Nanobody design against a bacterial acylphosphatase

The target is a bacterial acylphosphatase, a small enzyme that hydrolyses acyl phosphates.

Target sequence: MPSIKRIHLIIHGIVQGVNFRFSTRQKALSLGLKGWVRNKKDGSVEAVAEGSEEAISEFIKWCNIGPEMANVTKVQIKEVTASSMLGKFSIEF

The binder is a nanobody, and its starting sequence is: EVQLVESGGGLVQTGDSLRLSCAASGSTRSIHAWAWFRQAPGKQRELVARVASGEDPKYADFAKVRFTISRDTAKQTVYLQMSSLRPEDTAVYYCAVILGDRDYWGQGTQVTVSS

Computed backbone of the complex, before any changes:
């Protein structure tokens, strides 16, 4: 059976005000991922994504690039385990 | 650009009802989500209720029986109807919206529930 992975990302750079959260949601939905994305007060973007290892790998590749107006300088990633269920990929506060 | 103004807070007694309002003005086209948050002294700010475009409202566990979020799209206003209020509901209540790649927050309205 394909394993389900859940990752936590912190995305740094010029990543707020450049359509990052909307673009991330669209990419995550296209990959069938569950989770969420939000803007942090420090200027970074935070995301949690859950899905197949293959979809997660593609999502990470995209997050290192971002939408055209973004300039991603660092992506911190860790695999996480949690009992709570995630829903349809959403933009959060 | 959007400005948010909360109103309707105040001092009430246990068991009372209260309706909070949040009026949005400015460039309010394409608001993706409305939410109410609250923050009690010494505690982290927490979601109370949220409604996103095209979706049913979502509530925190403590709110789903006693509180109702609703919208009046003609007035660009979101409401929080609070019933059966308890002292633990005492907090500053904040309205928030997601518009494009920006978050907007109101200044908050104080709700105090006495015994």
């Amino acid at each position: 059976m394909p394993s389900i992975k859940r990752i936590h990302l912190i995305i740094h750079g010029i990543v707020q005000g450049v359509n990052f959260r909307f673009s991330t949601r669209q990419k995550a939905l296209s990959l069938g991922l569950k989770g969420w994305v939000r803007n942090k007060k420090d200027g970074s973007v935070e995301a949690v994504a859950e899905g197949s290892e293959e979809a997660i790998s593609e999502f990470i590749k995209w997050c290192n690039i971002g939408p055209e107006m973004a300039n991603v300088t660092k992506v911190q990633i860790k695999e996480v385990t949690a009992s709570s269920m995630l829903g349809k990929f959403s933009i959060e506060f | 650009e959007v400005q948010l103004v909360e109103s309707g807070g105040g001092l009430v007694q246990t068991g009372d009802s209260l309706r909070l309002s949040c009026a949005a003005s400015g460039s309010t086209r394409s608001i993706h989500a409305w939410a109410w948050f609250r923050q009690a002294p010494g505690k982290q700010r927490e979601l109370v209720a949220r409604v996103a475009s095209g979706e049913d409202p979502k509530y925190a566990d403590f709110a789903k029986v006693r509180f109702t979020i609703s919208r009046d799209t003609a007035k660009q206003t979101v409401y929080l109807q609070m019933s059966s209020l308890r002292p633990e509901d005492t907090a500053v209540y904040y309205c928030a919206v997601i518009l494009g790649d920006r978050d907007y927050w109101g200044q908050g309205t104080q709700v105090t529930v006495s015994s």

The site brings together two main stretches of the target: Gly17 to Phe22, where a loop runs into a helix, and the loop from Gly87 to Phe93 at the end of the chain. Trp36 and Lys41 also border it. Residues are numbered sequentially along each chain, without an antibody numbering scheme. All structures and changes in binding described here come from computation, not experiment. Each trial makes one mutation in the running best, which is initially the starting design.

Trial 1. A96L, in CDR3, sharply decreases predicted affinity. The binder's Ala96 rests against the target's Phe93, and with leucine there the model cannot settle on a reliable complex. The space beside the aromatic ring probably accommodates a methyl group but not a larger, branched side chain.

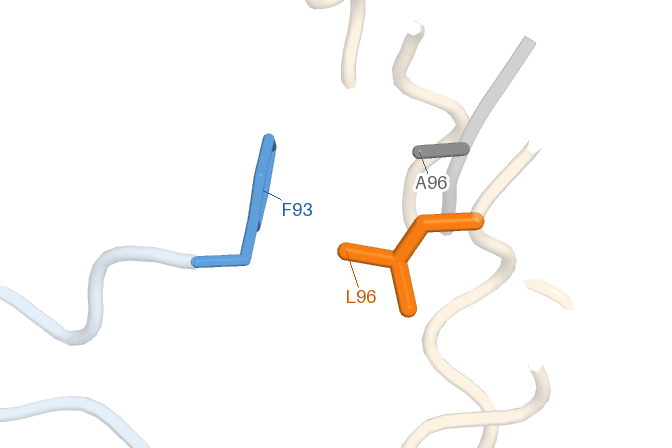
A96L is shown beside the target's Phe93, with the old side chain in gray, the new one in orange and the target in blue. The close-ups each come from a single predicted structure, whose polar contacts are dashed; the discussion ignores those that don't recur across predictions.

Trial 2. With V97P, also in CDR3, computed binding is essentially unchanged. The binder's Val97 only grazes the target's Phe93, while proline makes no consistent contact and the nanobody sits differently. The valine seems to contribute little directly, but the mutation brings no advantage and is not kept.

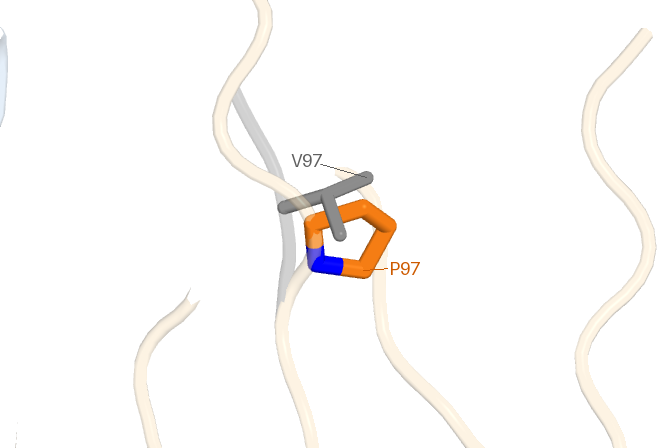
V97P is shown with the old binder laid onto the new pose and no target residue near enough to draw.

Trial 3. R102I, further along CDR3, increases predicted affinity and becomes the running best. The binder's Arg102 brushes the target's Arg21, and isoleucine stays just as peripheral, near Gly17 and Arg21. The gains lie elsewhere: the binder's His32 and Ala33 now pack against the target's Ile91 and Phe93 respectively, and its Asp101 forms a backbone-to-backbone hydrogen bond with Gly17. Removing a positive charge beside Arg21 may help the loop settle.

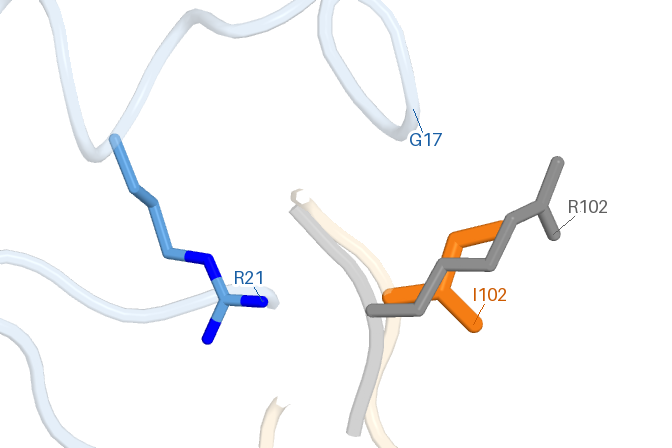
R102I is shown with the target's Gly17 and Arg21.

Trial 4. H32N, in CDR1, makes the design less likely to bind, by the model. The binder's His32 lies against the target's Phe22 and Ile91, whereas asparagine holds no lasting contact. In this setting the smaller amide appears to lose the ring's reach to that hydrophobic patch. Histidine stays.

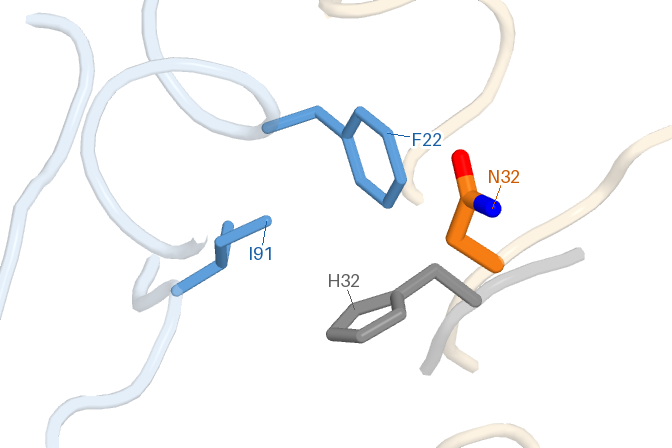
H32N is shown with the target's Phe22 and Ile91.

Trial 5. Computed binding goes down with I102Q, and isoleucine is retained. Glutamine makes the same glancing contacts with the target's Gly17 and Arg21, but two gains from trial 3 disappear: the binder's Ala33 leaves Phe93, and its Asp101 loses the backbone-to-backbone bond to Gly17. Since glutamine is also neutral, charge removal is unlikely to be the whole explanation for trial 3. Isoleucine's branched, nonpolar shape may support CDR3 better than either long polar side chain.

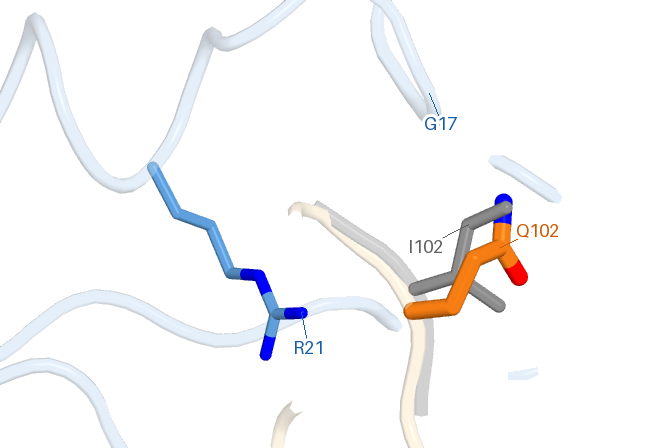
I102Q is shown with the target's Gly17 and Arg21.

Trial 6. I98P, in CDR3, causes a large decrease in predicted affinity. The binder's Ile98 spans the target's Phe22, Ile91 and Phe93, and no credible pose emerges for the variant. Proline both shortens the hydrophobic side chain and constrains the backbone, and either change could be responsible.

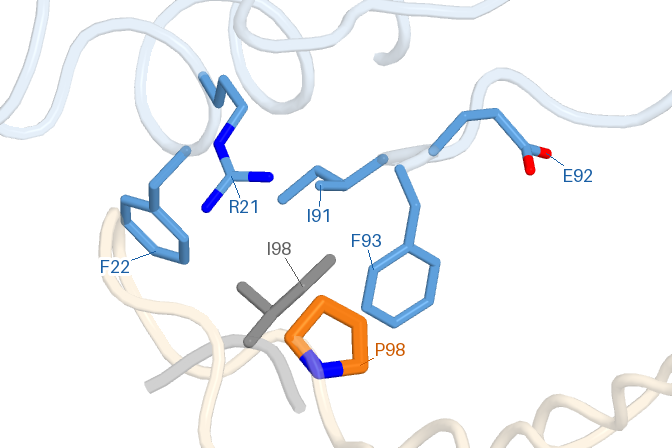
I98P is shown with the target's Arg21, Phe22, Ile91, Glu92 and Phe93.

Trial 7. A35P, in CDR1, leaves the design far less likely to bind, by the model. The binder's Ala35 is another small residue touching the target's Phe93, and its replacement leaves the complex without a dependable pose. Proline lacks a backbone NH and may distort the strand that supports this part of the binding surface.

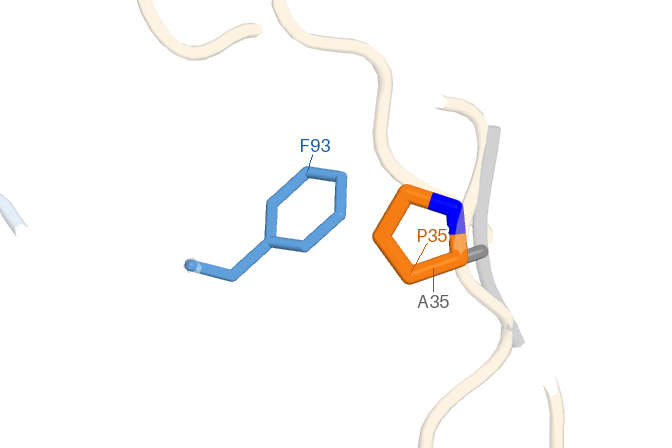
A35P is shown beside the target's Phe93, with the variant laid onto the earlier design's pose.

Trial 8. R50Q, in CDR2, sends computed binding up and is carried forward alongside R102I. The binder's Arg50 forms a salt bridge with the target's Glu92 and a hydrogen bond to the Ile91 backbone. Glutamine gives up both and bonds to the Phe93 backbone instead. The binder's Glu55 trades a salt bridge with the target's Arg25 for packing on Gly87 and a hydrogen bond to the Lys88 backbone, while its Ile98 shifts from Phe22 toward Glu92. The binder's Arg45 also no longer sits close to the like-charged Lys41. A better overall fit along the target's terminal loop apparently outweighs the lost salt bridges.

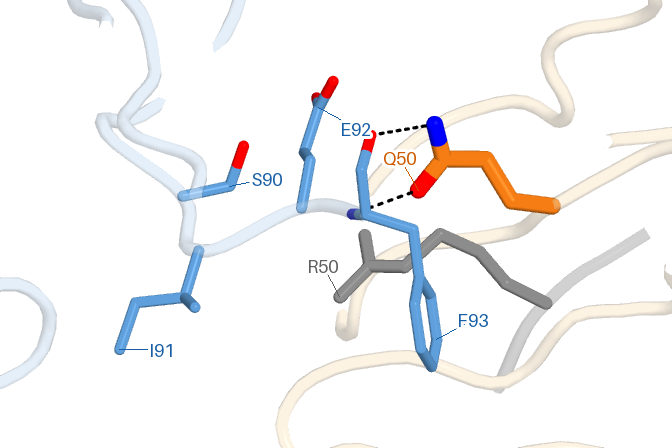
R50Q is shown with the target's Ser90, Ile91, Glu92 and Phe93.

Trial 9. Predicted affinity decreases steeply with A96P, in CDR3. Proline still touches the target's Phe93, and the binder's Asp101 gains hydrogen bonds to the Gly17 and Val18 backbone. However, the binder's Gln50 loses its bond to Phe93, and its Glu55 leaves Gly87 and Lys88. Taken with trial 1, this suggests that the position has little tolerance for extra bulk or an altered backbone.

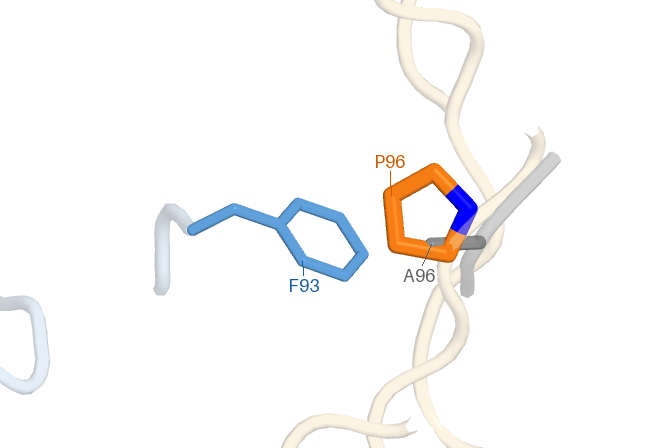
A96P is shown with the target's Phe93.

Trial 10. V97W, in CDR3, takes computed binding down a long way. Despite its size, tryptophan makes no more than valine's marginal contact with the target's Phe93. The binder's Glu55 returns from Gly87 to Arg25 and its Ile98 meets Arg21, while its His32 leaves Ile91 and its Gln50 loses the Phe93 bond. Proline was tolerated here in an earlier design, so the likely trouble is bulk that displaces neighbouring residues.

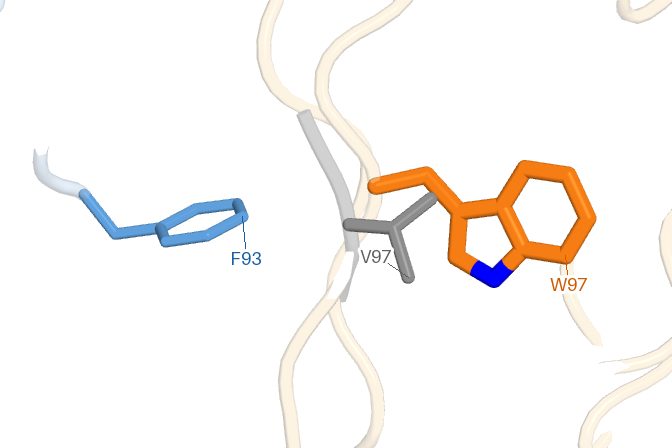
V97W is shown with the target's Phe93.

Trial 11. With D103S, in CDR3, the design is much less likely to bind, by the model. The binder's Asp103 forms a salt bridge with the target's Arg21 and lies against Phe93. Serine, shorter and uncharged, only skims both. New hydrogen bonds from the binder's Asp101 to the Gly17 and Val18 backbone do not compensate, which points to the charge pairing with Arg21 as important.

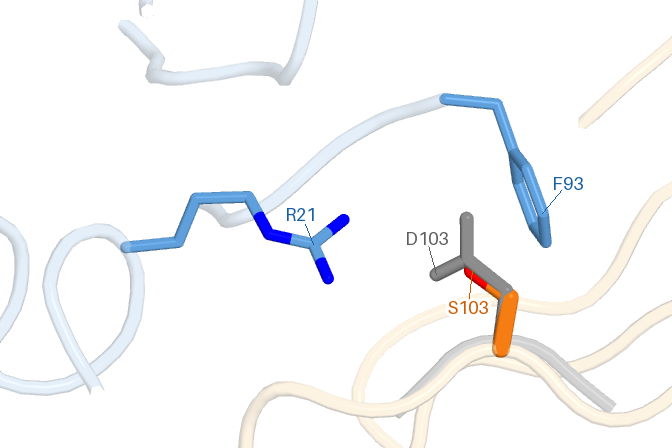
D103S is shown with the target's Arg21 and Phe93.

Trial 12. H32N, now tried on the design carrying R50Q, increases predicted affinity and joins the running best. Where histidine touches the target's Phe22 and Ile91, asparagine this time holds on to Ile91. The binder's framework residue Gln44 also gains a hydrogen bond to the target's Lys41. R50Q is the only sequence difference from trial 4, so the shifted fit it brings may put Ile91 within reach of the shorter side chain.

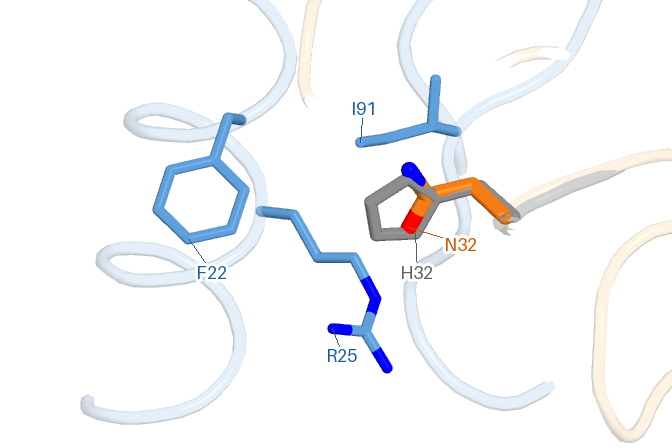
H32N is shown with the target's Phe22, Arg25 and Ile91.

Trial 13. K58F, in CDR2, greatly decreases predicted affinity. The binder's Lys58 lies along the target's Glu92 and forms a salt bridge with it, and the phenylalanine variant yields no convincing pose. An aromatic ring cannot pair with the carboxylate, a loss that may matter more now that Arg50 is gone.

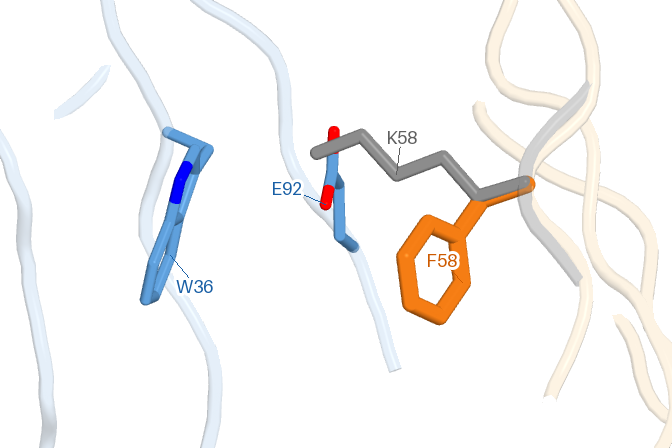
K58F is shown with the target's Trp36 and Glu92, the variant laid onto the earlier design's pose.

Trial 14. G100N, in CDR3, brings computed binding down. The binder's Gly100 sits at the edge of the target's Phe22 and Ile91, whereas asparagine lightly contacts Gly17. The binder's Gln50 switches from the Phe93 backbone to that of Ile91, its Glu55 pairs with Arg25, and its Ile98 meets Arg21. The contacts from its Asn32 to Ile91 and its Gln44 to Lys41 are lost. The loop may need glycine's flexibility or small size.

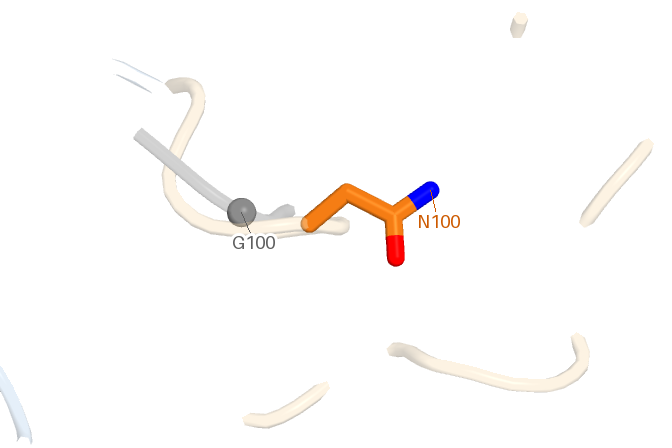
G100N is shown with the old binder laid onto the new pose and no target residue within drawing range.

Trial 15. G100D also decreases predicted affinity. Aspartate likewise just reaches the target's Gly17, with the same gains and losses elsewhere as in trial 14. That a neutral and an acidic side chain behave alike suggests that the cost comes from giving up glycine, regardless of charge.

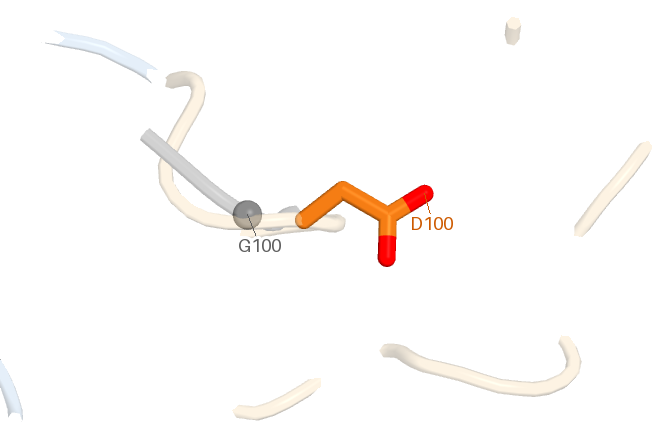
G100D is shown with the old binder laid onto the new pose and no target residue close enough to appear.

Trial 16. G54D, in CDR2, makes binding less likely, by the model. The binder's Gly54 has no persistent target contact, and aspartate adds a salt bridge with the target's Lys88, while the distant bond from the binder's Gln44 to Lys41 disappears. These contacts do not clearly explain the result, although an exposed salt bridge often contributes little.

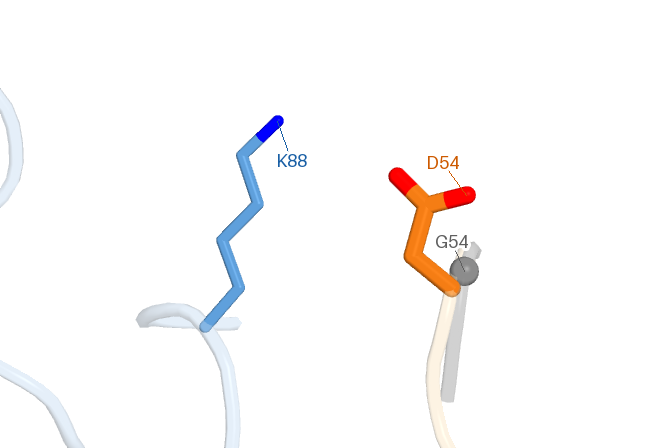
G54D is shown with the target's Lys88.

The best design overall is that of trial 12, carrying R102I, R50Q and H32N. Its predicted affinity is far higher than the starting design's, and the model has moderate confidence in its interface.

Final sequence: EVQLVESGGGLVQTGDSLRLSCAASGSTRSINAWAWFRQAPGKQRELVAQVASGEDPKYADFAKVRFTISRDTAKQTVYLQMSSLRPEDTAVYYCAVILGDIDYWGQGTQVTVSS

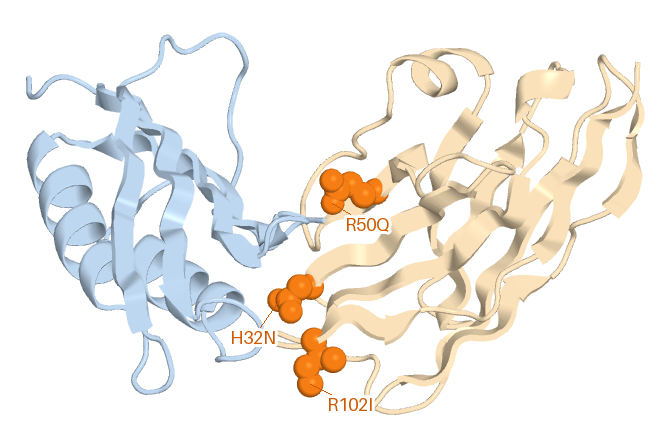
The whole final complex is shown with the target in pale blue, the binder in pale orange and the side chains that differ from the start as orange spheres.

The predictions favor a binder that fits closely around the target's Phe93, using small alanines at 33, 35 and 96, the aromatic Phe37, and a hydrophobic Ile98 that also covers Ile91 and Glu92. They favor acidic residues facing the target's Arg21: the binder's Asp103, whose replacement is costly, and Asp101, which was not varied and also bonds to the backbone of Asn19 and Arg21. Along the terminal loop, the preferred arrangement has the binder's Lys58 paired with Glu92, its neutral Gln50 bonded to the Phe93 backbone, and its Glu55 against Gly87 and Lys88. Isoleucine is the best residue tried at binder position 102, and asparagine helps at 32 only in the presence of Gln50.

The predictions argue against proline at binder positions 35, 96 and 98, added bulk at 96 or 97, an aromatic ring in place of Lys58, and the replacements tried for Gly54 and Gly100. An extra salt bridge is no guarantee of stronger computed binding here, and preserving the fit around the target's Ile91 to Phe93 and the pairing with Arg21 appears to matter more.